Interviewer: The target is a protein-tyrosine-phosphatase from Prevotella, with this sequence: MDKYKEEKEEIKILFICLGNICRSPAANAIMQHLVENEHVAHRFYIDSAGMGNWHVGDLPDRRMREHGAKRNYKIDHIARQFNRNIDFENFDYIVVMDEENYADVCSQAKSVEERGKVLKMCNFFQQYKGQTAVPDPYYGDAKAFDFALDLIEDGCKGLYNSLKKKHNL

The starting minibinder is: MKLTREEFELVRRAFRENRTLEDMARALDELIARAEATGNPSLRDFAEQAVGSVLEKRRREAQ

Co-folded model of the target and the binder:
């Protein structure tokens, strides 16, 4: 192994949901875990944010942290709000959980290039192809949290497969 | 103006690590000073929005 560090182009992914306490921090942790297991984590920079500001500074929802931990995910990203002046410029892919997230992020895009960065998680489902969103589990029960995690796992696998091909990983 | 990976991480760590209100306020001041020293208004804007909003919310909750 070359002792001199080689600079590599990073693939920068931002996961978005409404509050940044359930779906997007889970996606952040799941994608990080996936790229670590594929031994390509050095090629990725992964973050998450919310459209709203109600939960800024909060840990992810305790239920999501607990359900994620049972699957060996460390879901611990502190909530922050999406910032169009920073995030469009600094991320290559902005991945949203549902149609409302999509509309909100796209409404803040100022060019075709920025709008082209906005992708729907559901478009990467491989097992759940009929599913059109990752539903917000916040008002649901344990099954809602497990289903959200099932969908996010599926979407992250599909996203990774797409990026692997596009970026020759 | 694009942020470096280091600048982005400095802002993220300032509000994501368990910090006292005092430590977080100091971290915000340091980020603003760095933004001024390097002429990077994007760093100031990100630091104020991300770290500043968390700091304000936690101060309100602590009263």
């Amino acid at each position: 192994m070359d002792k001199y560090k080689e600079e590599k182009e990073e693939i920068k992914i931002l996961f978005i949901c409404l509050g940044n306490i359930c779906r997007s921090p889970a996606a952040n942790a799941i994608m990080q875990h996936l790229v670590e297991n594929e031994h390509v984590a050095h090629r990725f920079y992964i973050d998450s944010a919310g459209m709203g500001n109600w939960h800024v500074g909060d840990l992810p929802d305790r239920r999501m942290r607990e359900h994620g931990a049972k699957r060996n995910y460390k879901i611990d990203h502190i909530a922050r709000q999406f910032n169009r002046n920073i995030d469009f410029e600094n991320f290559d892919y902005i991945v949203v959980m549902d149609e409302e997230n999509y509309a909100d992020v796209c409404s803040q895009a100022k060019s075709v290039e920025e709008r082209g960065k906005v992708l729907k998680m559901c478009n990467f489902f491989q097992q759940y192809k009929g599913q059109t969103a990752v539903p917000d589990p916040y008002y649901g029960d344990a099954k809602a949290f497990d289903f959200a995690l099932d969908l996010i796992e599926d979407g992250c696998k599909g996203l990774y497969n797409s990026l692997k091909k596009k970026h020759n990983l | 103006m694009k942020l470096t990976r280091e600048e982005f991480e400095l802002v993220r760590r300032a509000f994501r690590e368990n910090r006292t209100l005092e430590d977080m306020a100091r971290a915000l001041d340091e980020l603003i000073a760095r933004a001024e020293a390097t002429g990077n208004p994007s760093l100031r804007d990100f630091a104020e929005q991300a770290v500043g909003s968390v700091l304000e919310k936690r101060r309100r909750e602590a009263q």

Designer: Every structure and every effect on binding described here comes from computation, not from measurement.

Interviewer: What does R12D do in the binder's first helix?

Designer: It is predicted to destabilize the complex severely. In the starting design, R12 lies against the target's D47 and forms a salt bridge with it. With aspartate there, the binder cannot be placed reliably on the target. The likely trouble is that the mutation both shortens the side chain and sets a negative charge near another acid. The starting design remains the incumbent, the best so far.

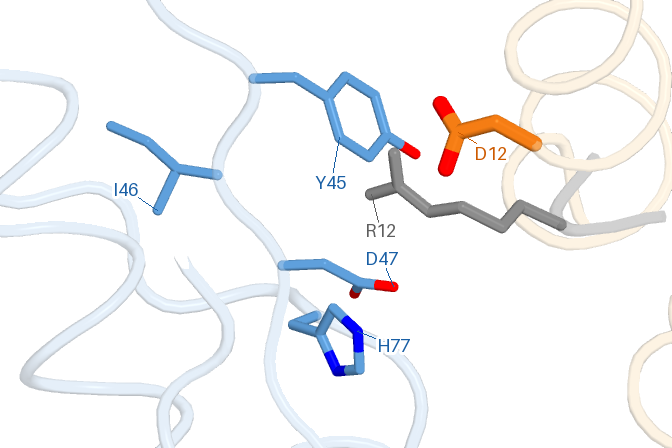
R12D is shown with the old side chain in gray, the new one in orange, and target residues Y45, I46, D47 and H77 in blue. Here and below, any dashes link polar atoms that lie close in one sampled model; the description keeps to bonds found in a majority of the models.

Interviewer: How about L3T, in the binder's opening loop?

Designer: A large destabilization is predicted here too. L3 hydrogen bonds through its backbone to the target's N90, whereas the threonine candidate has no dependable binding arrangement. Threonine has the same backbone groups, so that bond alone doesn't explain the result. Its branching close to the main chain may change the loop's preferred shape.

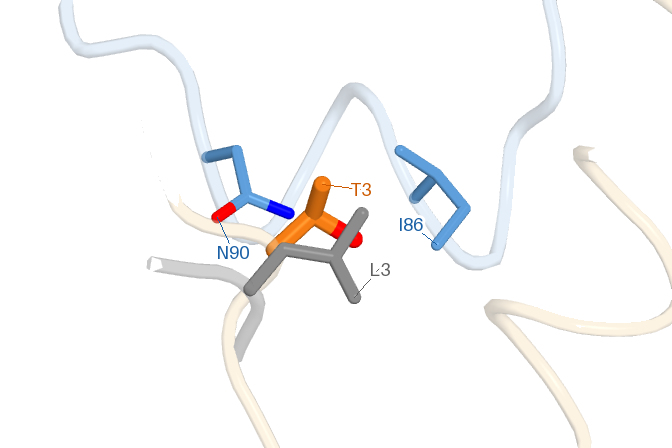
The binder's L3T mutation appears with target residues I86 and N90.

Interviewer: What happens with F46L, in the binder's third helix?

Designer: The mutation is predicted to destabilize the complex greatly. F46 rests against the target's R80 and I86, and with leucine the binder's position becomes uncertain. An aromatic ring offers a broad face to both arginine and aliphatic side chains, so I infer that the smaller leucine is a poor substitute when nothing else changes.

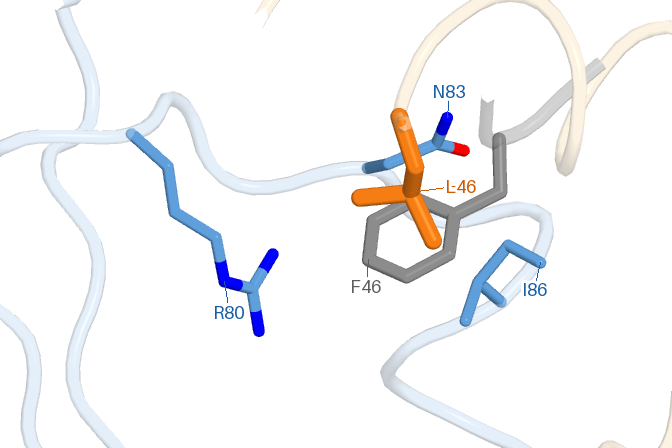
F46L on the binder is drawn beside the target's R80, N83 and I86.

Interviewer: And F46N at the same position?

Designer: That is also expected to leave the complex far less stable. No trustworthy arrangement emerges to replace the ring's contacts with the target's R80 and I86. Asparagine is short and polar, which probably makes it an unsuitable partner for the greasy isoleucine. The incumbent keeps F46.

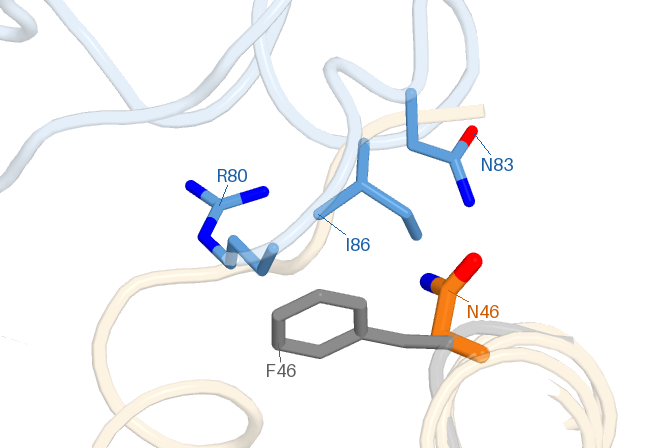
The F46N candidate is laid onto the earlier design's pose, with target residues R80, N83 and I86.

Interviewer: Back in the first helix, how does R12Y fare?

Designer: Tyrosine is predicted to destabilize the complex sharply. It cannot reproduce arginine's salt bridge to the target's D47, and the modelled binder finds no clear seat. Lost charge need not be the cause, though. A rigid, bulky ring may simply fit badly where a flexible chain can bend.

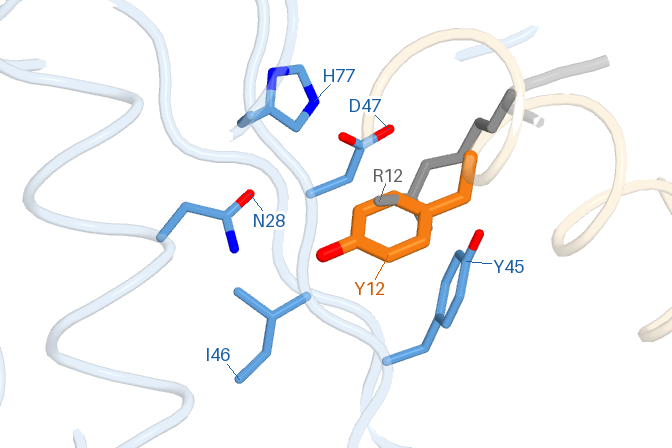
The binder's R12Y is shown among target residues N28, Y45, I46, D47 and H77.

Interviewer: What about R16H, a turn further along?

Designer: It is predicted to destabilize the complex, though less drastically. R16 leans on the target's I78, while the shorter histidine only grazes I78 and D76. Elsewhere, binder F8 gains contact with target K12 and a backbone hydrogen bond to target Y45, and binder F15 makes a main-chain bond with I78. However, binder R5 stops nestling against target E10 and Y45, and binder E9 loses its hydrogen bond to Y45. The losses apparently outweigh the gains, and R16 stays.

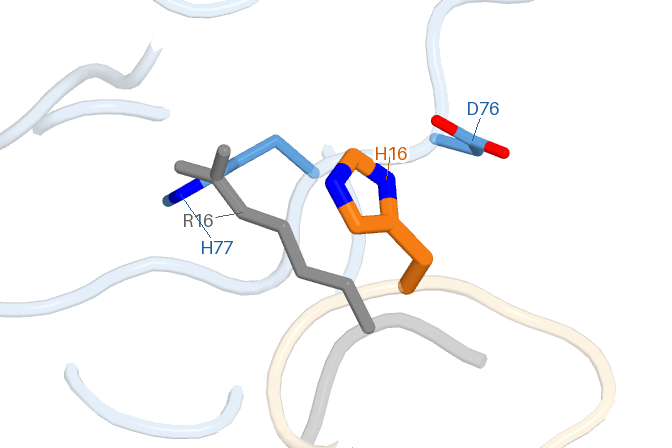
R16H is shown with target residues D76 and H77, with the old binder laid onto the new pose.

Interviewer: What comes of making K2R and E9P together?

Designer: The pair is predicted to destabilize the complex heavily. In the incumbent, loop residue K2 touches the target's E89 and makes a backbone hydrogen bond to it, while E9 in the first helix contacts and hydrogen bonds to the target's Y45. The candidate has no reliable placement. Proline tends to disrupt helices, making it the natural suspect, but neither mutation appears alone, so the blame cannot be assigned.

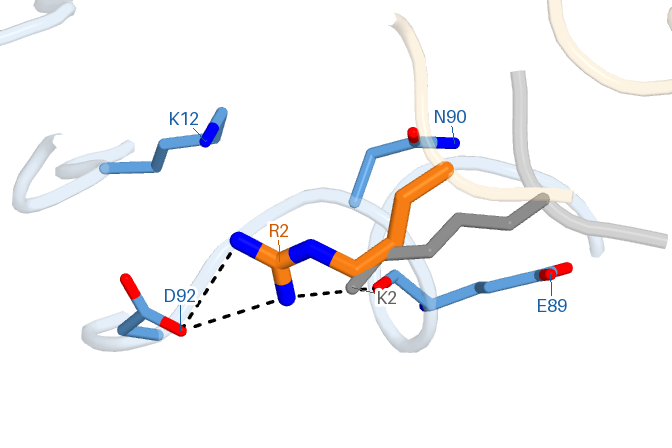
The binder's K2R is drawn with target residues K12, E89, N90 and D92.

Interviewer: And R5E, early in the first helix?

Designer: The prediction is a much less stable complex. R5 lies along the target's E10 and Y45 and forms a salt bridge with E10. Glutamate would turn that attraction into repulsion, which plausibly explains why no convincing bound arrangement is found. The incumbent is unchanged.

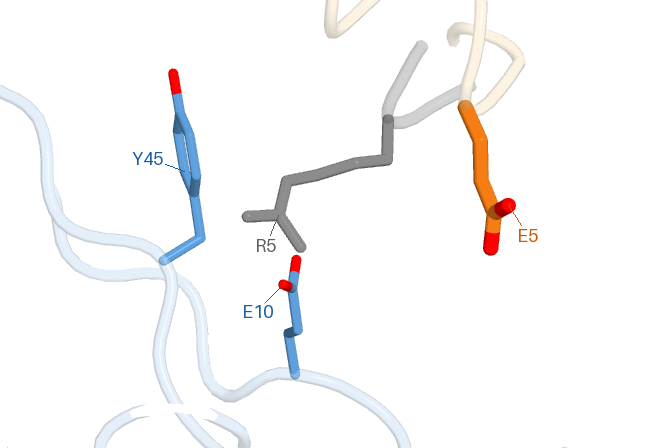
R5E on the binder appears next to the target's E10 and Y45.

Interviewer: How does F46L do when combined with K57R, also in the third helix?

Designer: Together they are predicted to leave stability about where the incumbent has it. The binder shifts, and L46 reaches the target's R80 and I86, as phenylalanine does. K57 had rested on the target's V56, bonded to its backbone and paired with the target's D58, but R57 holds no lasting contact. Binder M1 gains a backbone hydrogen bond to target N90, and binder F8 picks up interactions with target K12 and Y45. Meanwhile, binder R5 and E9 lose interactions with Y45, and binder R12 loses its salt bridge.

Since F46L alone fares so badly, K57R seems to compensate, although its own contacts don't show how. Neither mutation is carried forward.

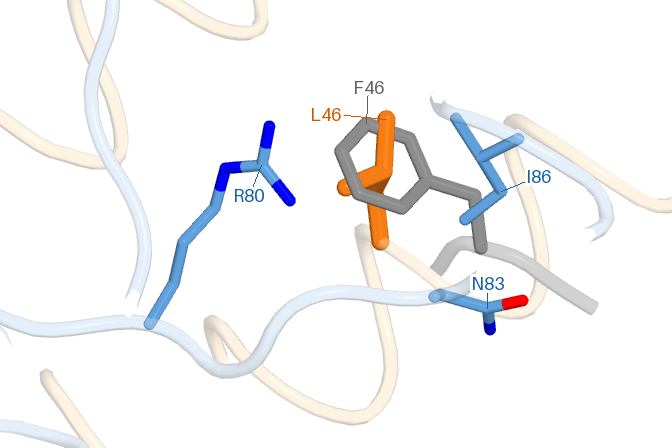
F46L from the paired candidate is shown with target residues R80, N83 and I86.

Interviewer: What does K57Q do by itself?

Designer: It is predicted to destabilize the complex by a wide margin. Lysine engages the target's V56 and D58, whereas the glutamine candidate cannot be positioned with any certainty. Glutamine can donate hydrogen bonds but carries no charge. Given that arginine is tolerated alongside L46, positive charge near this acidic target loop may matter more than any particular bond. K57 stays.

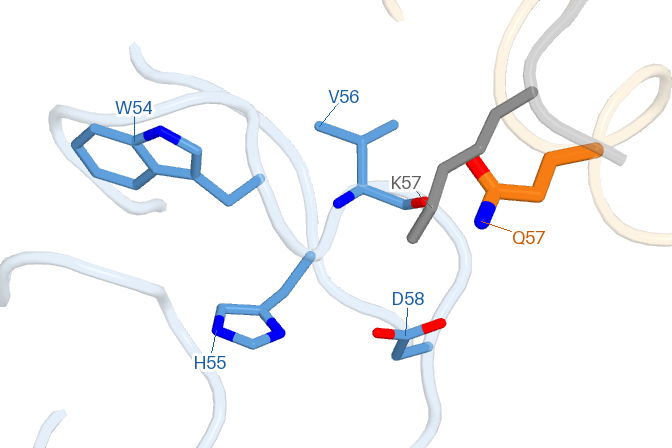
The binder's K57Q is drawn with target residues W54, H55, V56 and D58.

Interviewer: What about D45E with S53A, both in the binder's third helix?

Designer: This candidate is predicted to stabilize the complex, and it becomes the incumbent. D45 only brushes the target's N83, while E45 lies against the target's N85 and hydrogen bonds to it. Binder position 53 just skims the target's V56, as either serine or alanine. Glutamate's extra reach may help, and both new residues generally favor helices more than the old ones, but their contributions can't be separated.

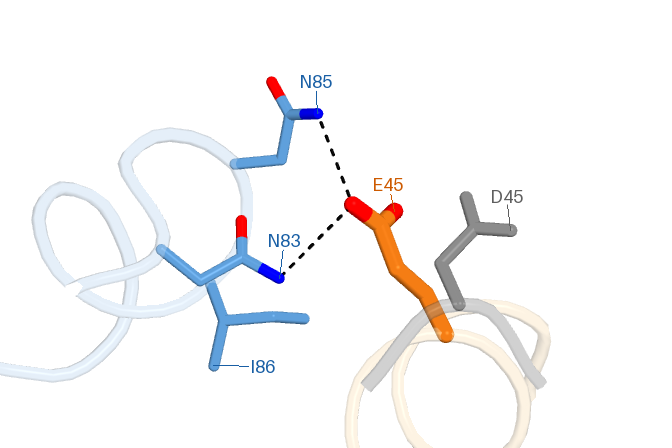
D45E on the binder is shown beside the target's N83, N85 and I86.

Interviewer: On that incumbent, what is the effect of A53T?

Designer: Threonine is predicted to destabilize the complex. It makes fuller contact with the target's V56 than alanine does, but the binder shifts. Binder F8 trades contact with target F91 for K12, and backbone hydrogen bonds form from binder F8 to target Y45 and from binder F15 to target I78. Binder R5 and E9 lose interactions with Y45. Perhaps the branched side chain nudges the binder out of a better fit. Alanine is retained.

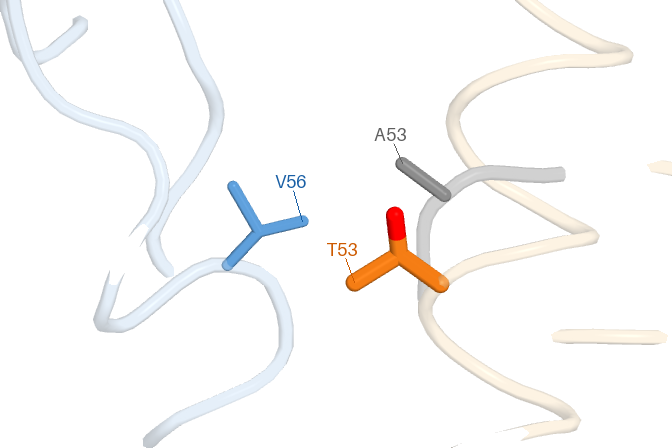
The binder's A53T appears with the target's V56.

Interviewer: How does F46Y turn out?

Designer: The computed complex is stabilized, so Y46 joins the incumbent. Tyrosine sits against the target's R80 and I86 just as phenylalanine does, while binder K57 gives up its close packing with target V56. Those contacts don't explain the gain. One possibility is that tyrosine preserves the aromatic face while its hydroxyl suits the polar surroundings of the arginine.

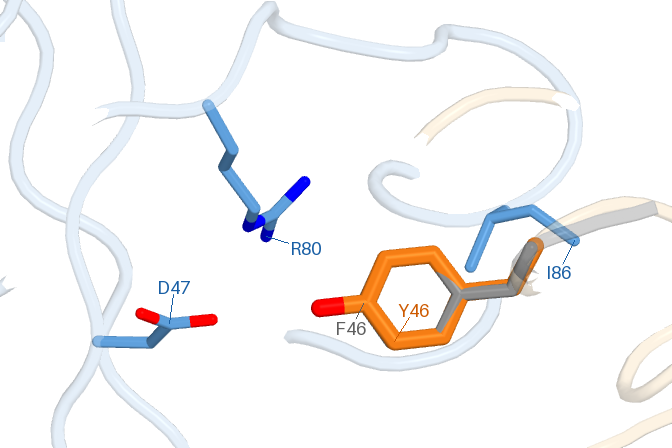
F46Y on the binder is drawn with target residues D47, R80 and I86.

Interviewer: And F15L, in the first helix?

Designer: Leucine is predicted to stabilize the complex and is carried forward. Both side chains rest on the target's I78. Elsewhere, binder R12 gains a hydrogen bond to the backbone of target I46, and binder F8 loses contact with target I86. My inference is that a smaller hydrophobic residue still covers I78 while letting the helix settle more comfortably.

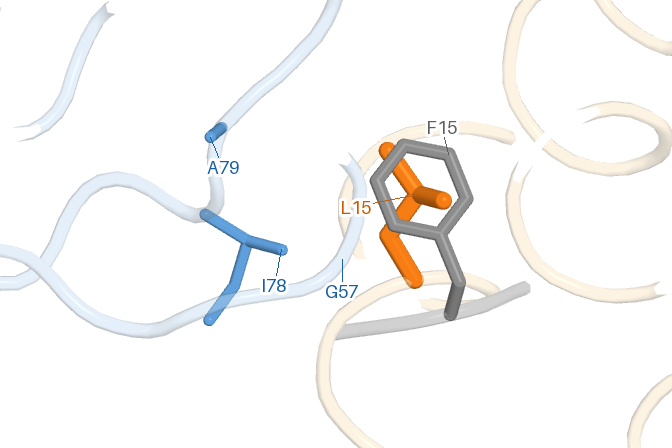
The binder's F15L is shown with target residues G57, I78 and A79.

Interviewer: What does L15Y do at that same spot?

Designer: It is predicted to destabilize the complex strongly, so leucine stays. Tyrosine still meets the target's I78, and the contacts offer no explanation. With leucine ahead of both aromatic residues, the site may prefer a compact side chain, and tyrosine's hydroxyl could be costly to bury.

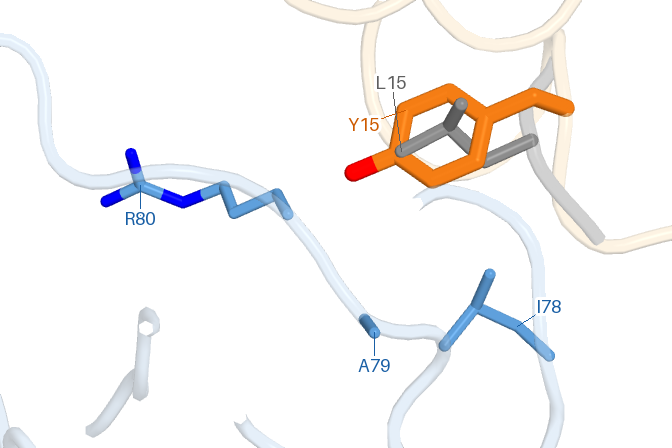
L15Y on the binder appears beside the target's I78, A79 and R80.

Interviewer: What about R12Q?

Designer: Predicted stability is essentially unchanged. In this incumbent, R12 hydrogen bonds to the target's Y45 and the backbone of I46. Glutamine instead lies against the target's H77 and I78, bonding to H77 and the I78 backbone. Binder F8 regains target I86, binder R16 bonds to the backbone of target D76, and binder E9 loses its bond to Y45. One polar network seems to replace another, so positive charge here looks dispensable in this background. The incumbent keeps R12.

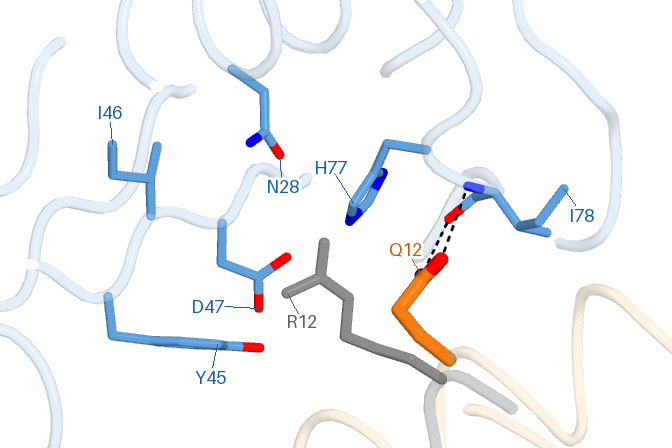
The binder's R12Q is drawn among target residues N28, Y45, I46, D47, H77 and I78.

Interviewer: Which design ranks highest overall?

Designer: The one carrying F15L, D45E, F46Y and S53A, which is predicted to form a far more stable complex than the start, with a confidently modelled interface. Its sequence is: MKLTREEFELVRRALRENRTLEDMARALDELIARAEATGNPSLREYAEQAVGAVLEKRRREAQ

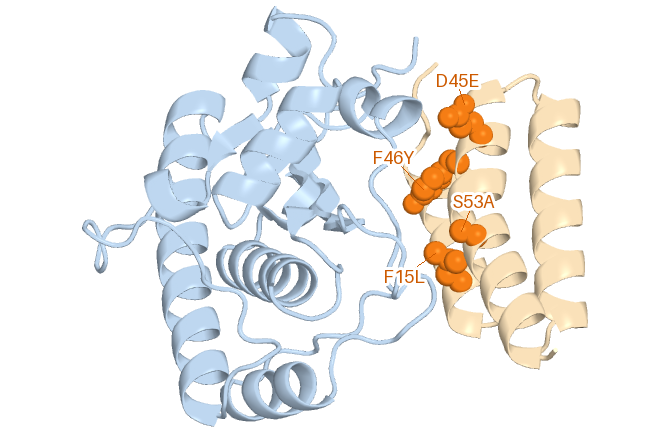
The whole final complex is shown with the target in pale blue, the binder in pale orange, and side chains that differ from the start as orange spheres.

Interviewer: So what does this target want from a binder?

Designer: The predictions favor an opening loop whose backbone bonds to the target's E89 and N90, with leucine at binder position 3. In the first helix, they favor positive R5 facing target E10, a compact hydrophobic residue at 15 against target I78, and a flexible hydrogen bond donor, arginine or glutamine, at 12. Binder F8 covers target Y45, N90 and F91, though no substitution probes it, and binder E9 bonds to Y45.

In the third helix, they favor tyrosine at 46, which in the final model lies against target R80 and I86 and hydrogen bonds to R80. They also favor positive charge at 57 near target D58, and E45 together with A53, with E45 ending up against target I86. Binder Q49 adds contacts with target Q81 and N83, and binder V54 with target V56 and G57.

On the binder, the predictions disfavor acids at 5 or 12, tyrosine at 12 or 15, threonine at 3 or 53, histidine at 16, glutamine at 57, the K2R and E9P pair, and leucine or asparagine at 46 as a lone change.